# A nanobody on the strands and edges of ClpS

The surface this nanobody covers on ClpS, the ATP-dependent Clp protease adapter protein from Hyphomicrobiales, is a set of strands bordered by loops and helices. Structures and changes in binding are all computed here, and none has been checked by experiment.

Target: MVGETMADKTIVKPDTTTKTKTAPKTKRPPLYKVILLNDDYTPREFVVLVLKAVFRMGEETANRVMMTAHRRGACVIAVYTRDVAETKAKEATELGKSKGYPLFFTTEPEE

Starting nanobody: QVQLQESGGGLVQAGGSLRLSCAASGNIISRYTNGWYRQAPGKEREFVAAINYLGITQYADSVKGRFTISRDNAKNTVYLQMNSLKPEDTAVYYCASRAFGYWGQGTQVTVSS

This is the structural model for those sequences.
């Protein structure tokens, strides 16, 4: 892979250290959720387009995510390392801003 | 379990101001995205404002310039300052946290003309 490593959409595998082990020193990078916030103004088709373009979702998944955010206020759409999560959330938000939409993606720590 | 409790709602005349508070029972305000939503009778719940762990804020277009979200991490509390209130701001206001797995019970805001 040229450019970013395979981490641009990569969810680091779950940390298995939740098993009771006193010896292993397994470390995982901190992971961050990317969250789509609901708004009432951005066209649904545009939300789906952004989810497909920036987050490489299939159309069915993008529609479910969009509808989830509409119904529940927010939807966790992906988990990445911090820098990737923040970059993608900013990219997606700026796409909305470029069209004058209040589309908003944000991040928070997974744990 | 985390609990969220809103306060500060009430009756206010158009053009007036209110400040809502959302106190969290867990130490989550500094770590997670926190938001305010509102629901008027017969309408779907709508987004009002959010603040993430870095302090970055977002607002619905209908409230920009009038409402300000803020937080006090030491008090584990999120605030919504509402200025220049209009009758269409009448709703139950809910705070939400941590990818919105946690919601408060809501506080009524009524703006009379």
């Amino acid at each position: 892979m040229v450019g970013e490593t395979m981490a641009d959409k990569t969810i680091v595998k779950p940390d298995t250290t939740t098993k009771t082990k006193t010896a292993p020193k397994t470390k995982r990078p901190p992971l961050y959720k990317v969250i789509l916030l609901n708004d009432d103004y951005t066209p649904r088709e545009f939300v789906v387009l952004v989810l497909k373009a920036v987050f490489r979702m299939g159309e069915e998944t993008a529609n479910r995510v969009m509808m989830t955010a509409h119904r529940r206020g927010a939807c966790v759409i992906a988990v990445y390392t911090r820098d990737v999560a923040e970059t993608k959330a900013k990219e997606a938000t700026e796409l909305g801003k470029s069209k004058g939409y209040p589309l908003f993606f944000t991040t928070e720590p997974e744990e | 379990q985390v609990q969220l409790q809103e306060s500060g709602g009430g009756l206010v005349q158009a053009g007036g101001s209110l400040r809502l508070s959302c106190a969290a029972s867990g130490n989550i305000i500094s770590r997670y995205t926190n938001g305010w939503y509102r629901q008027a009778p017969g309408k779907e719940r709508e987004f009002v404002a959010a603040i993430n762990y870095l302090g970055i804020t977002q607002y619905a277009d209908s409230v920009k310039g009038r409402f300000t979200i803020s937080r006090d991490n030491a008090k584990n509390t999120v605030y919504l300052q509402m200025n220049s209130l209009k009758p269409e701001d009448t709703a139950v206001y809910y705070c939400a946290s941590r990818a919105f797995g946690y919601w408060g019970q809501g506080t009524q805001v009524t703006v009379s003309s």

Numbering runs sequentially along each chain, not by an antibody scheme. Every mutation is in the binder, and each design is compared with the reference, the best design so far.

## CDR2 and CDR3 along the strands

We begin with Y59H+A99H. The binder's Tyr59, in CDR2, has no steady contact, while Ala99, in CDR3, hydrogen-bonds through its backbone to target Glu108. With both mutations in place, the binder is predicted to fall far below the reference. No reliable pose emerges, and this design alone cannot say which mutation is responsible.

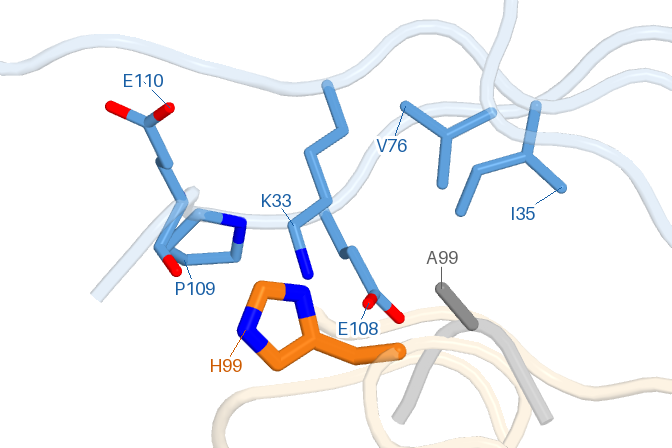
A99H overlaid on the earlier pose near target Ile35 and Glu108, with the old side chain gray, the new one orange and target residues blue. In every panel, a dashed line is a polar contact in that particular model; the discussion ignores those that don't recur across predictions.

N52R+T57V changes two CDR2 residues: Asn52 hydrogen-bonds to target Thr106, and Thr57 grazes target Phe104. The prediction is much weaker binding, again without a dependable pose. Arginine may be too long to replace a short hydrogen-bonding group, though valine could also contribute.

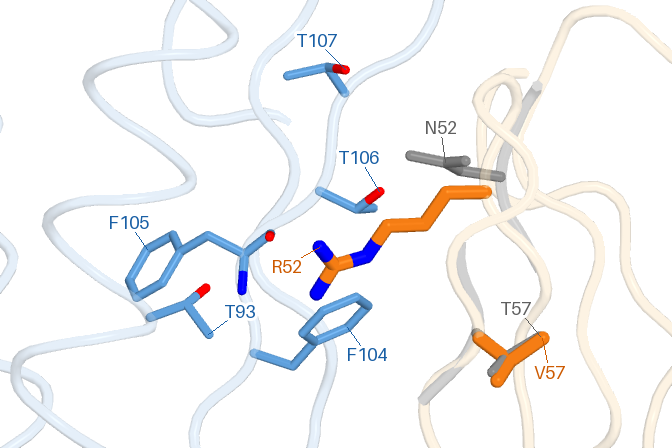
N52R+T57V overlaid on the earlier pose near target Phe104 and Thr106.

In Q58M+Y59H, the contacts at stake belong to Gln58, which hydrogen-bonds to the backbone of target Pro102 and rests on target Phe104. The binder is predicted to hold the target more tightly, so this becomes the reference. Met58 packs against target Phe104 and Thr106, and His59 brushes Phe104. Framework Phe47 also reaches Phe104, Ala99 meets target Ile35, and binder Glu46 no longer lies near the like-charged target Asp40. Better nonpolar packing plausibly outweighs the lost hydrogen bond, but the two mutations share the credit.

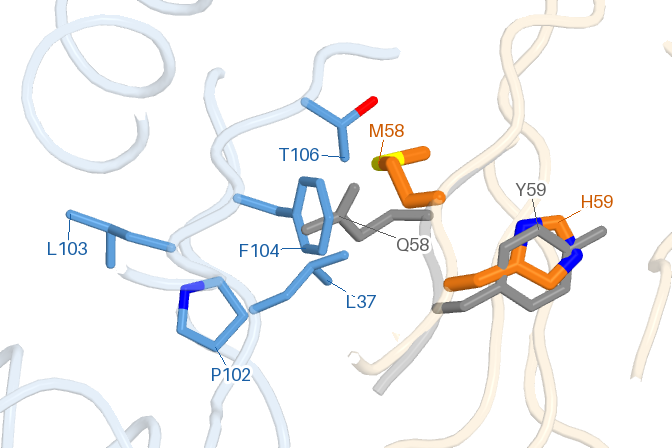
Q58M+Y59H beside target Pro102, Phe104 and Thr106.

## CDR1 and the target's C-terminus

R31N replaces a CDR1 arginine that hydrogen-bonds to the backbone of target Glu111. Compared with the reference, this binder shows a large predicted loss of affinity, and it cannot be placed with confidence. Asparagine is short and neutral, so it probably suits this acidic end of the target less well than a long, positive side chain.

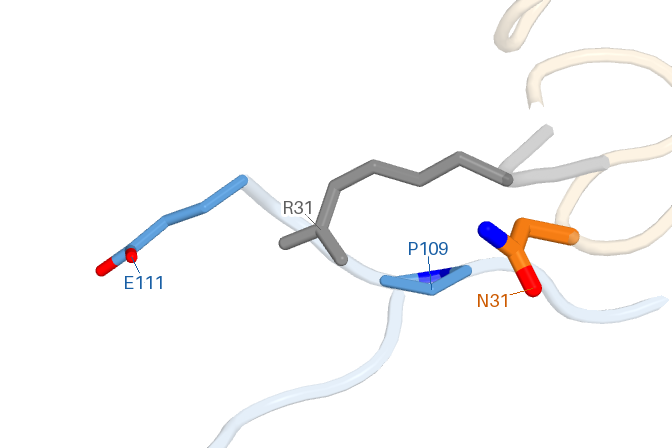
R31N near target Pro109 and Glu111.

## Around target Ile35 and Leu37

Next comes A99H alone. Ala99 now sits against target Ile35 and retains its backbone bond to target Glu108. The variant's computed affinity sinks far below the reference, with no convincing pose. Histidine here is sufficient to do the damage, probably because its ring crowds a space that fits a methyl group.

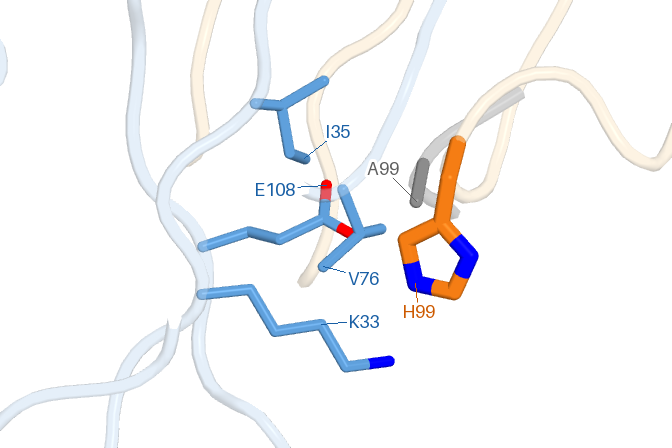
A99H near target Ile35, Val76 and Glu108.

A50P+A99H adds a mutation at CDR2 Ala50, which only skims target Leu37. Against the target, this variant is predicted to perform far worse than the reference, and its pose is unresolved. Since His99 alone has that effect, we learn little about the proline.

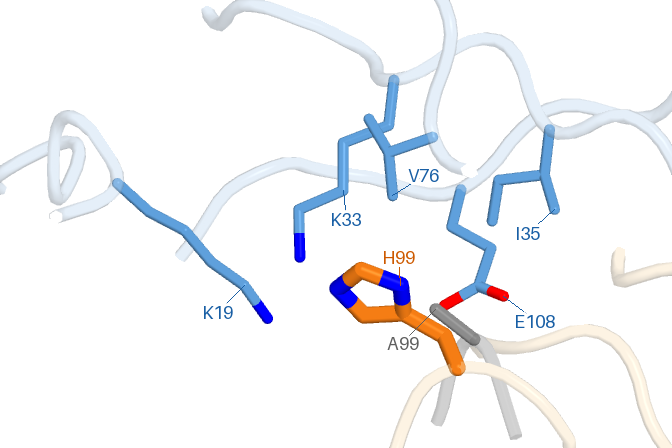
A99H, from A50P+A99H, near target Ile35 and Glu108.

A99H+F100R also replaces CDR3 Phe100, whose ring lies on target Leu37 and Ala74. With this pair in place, the modelled binder greatly underperforms the reference and finds no trustworthy pose. Again, His99 could account for the whole loss.

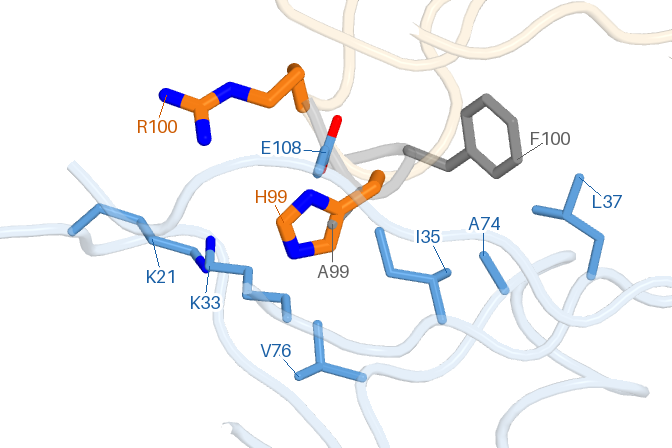
A99H+F100R near target Ile35, Leu37, Ala74 and Glu108.

A50P+T57N pairs Ala50, with its slight touch on target Leu37, and Thr57, which now has no steady contact. The prediction is greatly improved binding, and this design becomes the reference. Pro50 packs on both target Leu37 and Phe104, while Asn57 only brushes Phe104. In CDR1, Arg31 trades its backbone bond for a salt bridge with target Glu111, and Thr33 gains a hydrogen bond to target Thr106. Framework Tyr37 and Phe47 each lose a contact. Proline's nonpolar ring probably fills space that alanine leaves empty, although no design separates its effect from that of Asn57.

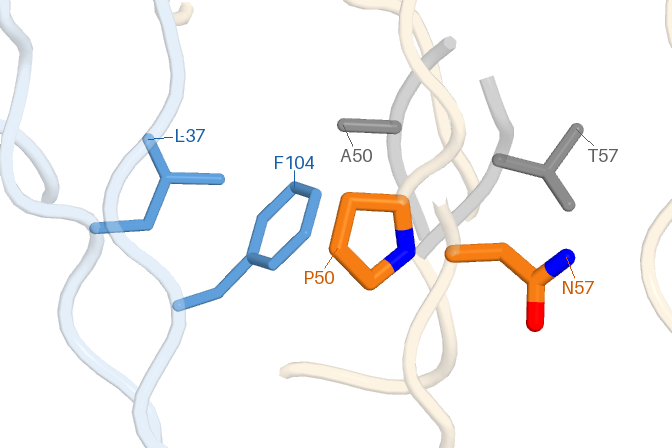
A50P+T57N beside target Leu37 and Phe104.

## CDR3 beside the acidic end of the strand

R98V removes a CDR3 arginine that makes only glancing contact with target Glu108. With valine, the binder is expected to bind less tightly. Val98 packs on target Leu37, but Phe100 loses its own contact there. One nonpolar contact merely replaces another, and giving up a positive charge near the glutamate may explain the net loss.

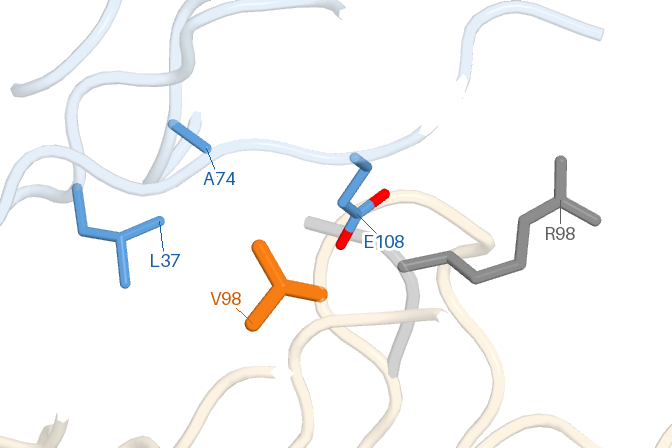
R98V near target Leu37, Ala74 and Glu108.

Now consider F100R alone. Phe100 currently lies across target Leu37, Gly73 and Ala74. Compared with the reference, the binder shows a predicted gain in affinity, and the mutation is carried forward. Arg100 forms a salt bridge with target Glu111, replacing that of Arg31, and Arg98 gains a hydrogen bond to the backbone of target Arg72. Ala99 loses its backbone bond to target Glu108. The loop appears to profit more from these polar contacts than from aromatic packing.

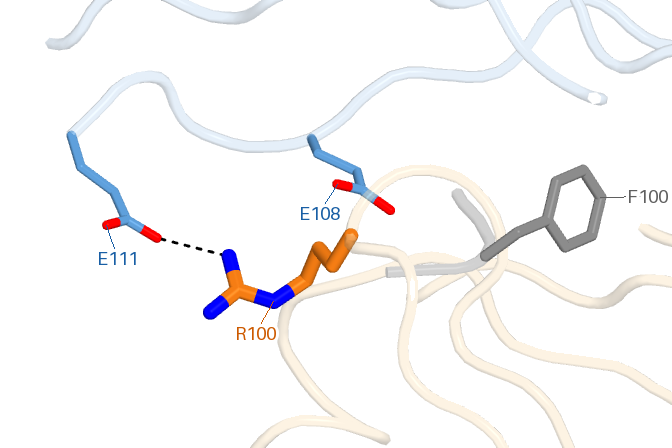
F100R near target Glu108 and Glu111, with the old binder overlaid on the new pose.

A99L changes the alanine that still rests on target Ile35. This variant's computed affinity drops below the reference. Leu99 packs on target Ile35 and Glu108, and both Arg31 and Arg100 gain salt bridges, but Arg100 also comes near the positive target Lys33. More contacts need not mean a better design. As with histidine, the likely problem is bulk, though leucine is tolerated better.

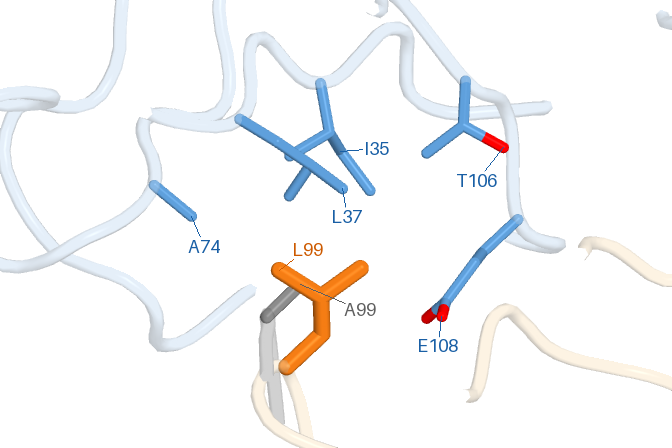
A99L near target Ile35, Thr106 and Glu108.

## From the strands to the helix

N52H+Y53N alters adjacent CDR2 residues. Asn52 hydrogen-bonds to target Thr106. Tyr53 packs against the target's Tyr32, Glu86 and Thr107 and hydrogen-bonds to the last two. The variant is predicted to perform far worse than the reference, with no secure pose. Asparagine probably cannot span strand and helix as tyrosine does, and His52 may add to the loss.

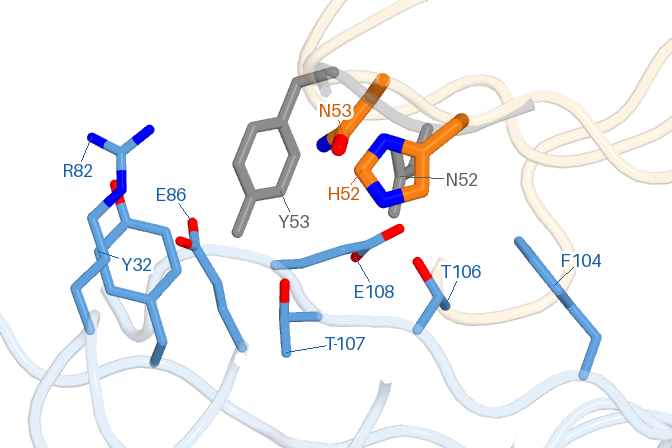
N52H+Y53N overlaid on the earlier pose near target Tyr32, Glu86, Thr106 and Thr107.

In M58Y+R98G, Met58 starts out against target Pro102 and Phe104, while Arg98 bonds to the backbone of target Arg72 and lies on target Gly73. With both replaced, the binder is predicted to trail the reference by a wide margin, and its placement is uncertain. Glycine removes the arginine's contacts, and a rigid ring may fit worse than flexible methionine. Either could be responsible.

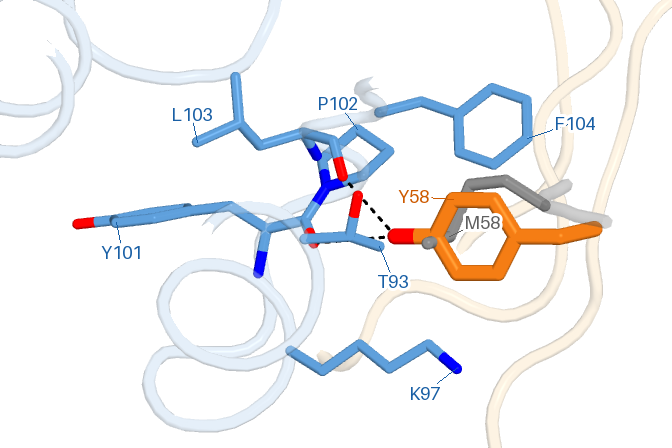
M58Y, from M58Y+R98G, near target Pro102 and Phe104.

R31E+L54F involves Arg31, now just touching target Glu108 and Pro109, and CDR2 Leu54, which leans on target Glu86 in the helix. The prediction is sharply weakened binding, without a credible pose. Glu31 would face an acidic patch, so repulsion is plausible and agrees with R31N, but the bulk of Phe54 may also matter.

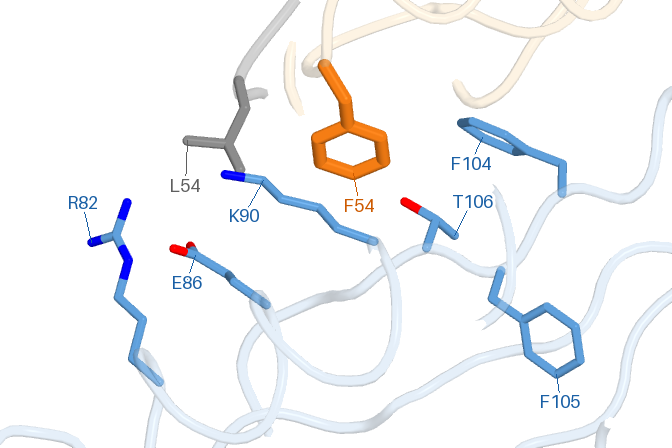
L54F, from R31E+L54F, overlaid on the earlier pose near target Arg82, Glu86 and Lys90.

N52L+L54Y revisits the contacts of Asn52 with target Thr106 and Leu54 with target Glu86. The binder is expected to bind far less tightly, and no pose is well supported. Leucine's side chain cannot hydrogen-bond, and tyrosine may crowd the helix. The three replacements of Asn52 all fare badly, but each comes with a second mutation.

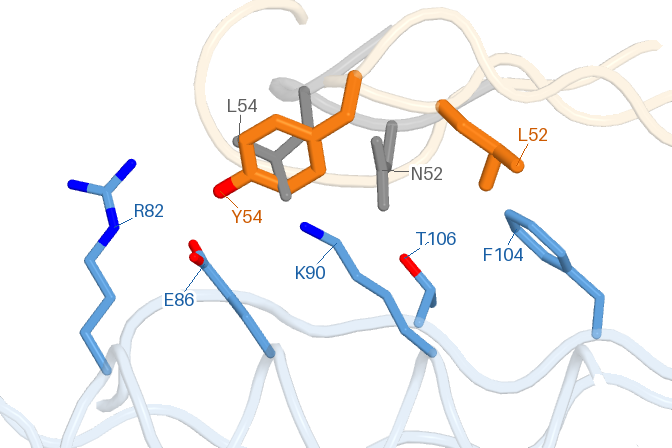
N52L+L54Y overlaid on the earlier pose near target Glu86, Lys90 and Thr106.

In Y32S+I56L, the binder's CDR1 Tyr32 covers target Glu108 and Pro109 and hydrogen-bonds to Glu111, while CDR2 Ile56 packs on target Lys90 and Phe104. Compared with the reference, the binder shows a large predicted loss of affinity. Ser32 keeps only Glu108 and Leu56 only Phe104. Binder Tyr53 and Asp61 also lose packing contacts. Both mutated sites cover less of the target, which a new salt bridge from Arg100 to target Glu108 apparently cannot offset.

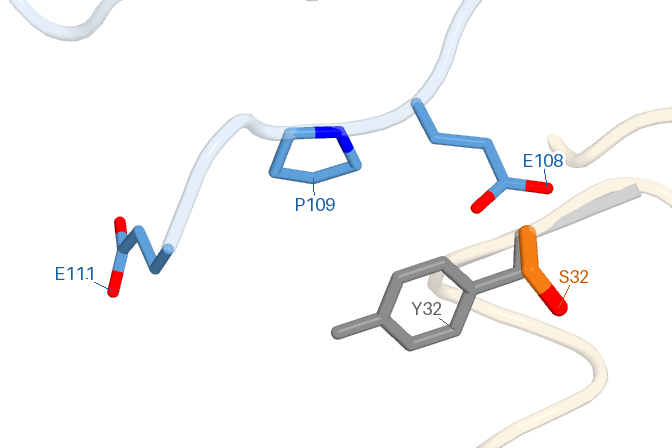
Y32S, from Y32S+I56L, near target Glu108, Pro109 and Glu111.

## The whole interface

The best design carries A50P+T57N+Q58M+Y59H+F100R. It is predicted to bind far better than the starting nanobody, with a confidently modelled interface.

Final nanobody: QVQLQESGGGLVQAGGSLRLSCAASGNIISRYTNGWYRQAPGKEREFVAPINYLGINMHADSVKGRFTISRDNAKNTVYLQMNSLKPEDTAVYYCASRARGYWGQGTQVTVSS

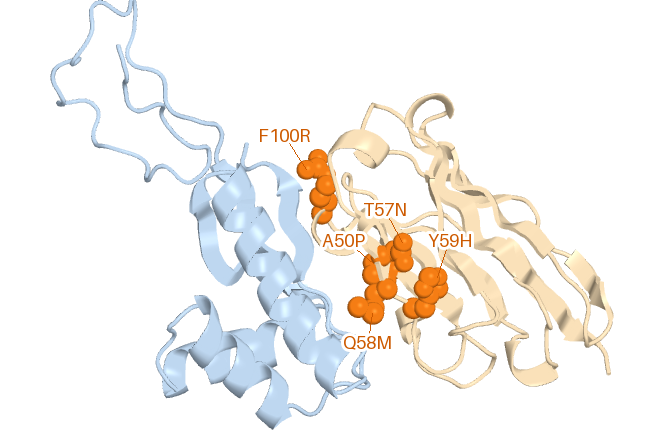
The final complex, with the target pale blue, the binder pale orange and side chains that differ from the start as orange spheres.

The predictions favor nonpolar side chains around target Leu37 and Phe104, supplied by binder Pro50, Ile56 and Met58. Along the strand, they favor keeping Thr33 and Asn52 as small hydrogen-bonding partners for target Thr106. Tyrosines suit the edges, with binder Tyr53 reaching the helix and binder Tyr32 covering the C-terminus. Much of this evidence comes from paired mutations, so individual contributions remain uncertain.

Single mutations speak more clearly. They favor arginine at binder positions 31, 98 and 100, around the acidic target residues Glu108 and Glu111, and a small residue at position 99 against target Ile35. The changes to avoid are added bulk at 99 and loss of those arginines, and probably also shortened tyrosines, replacement of Asn52 and aromatic rings at 54.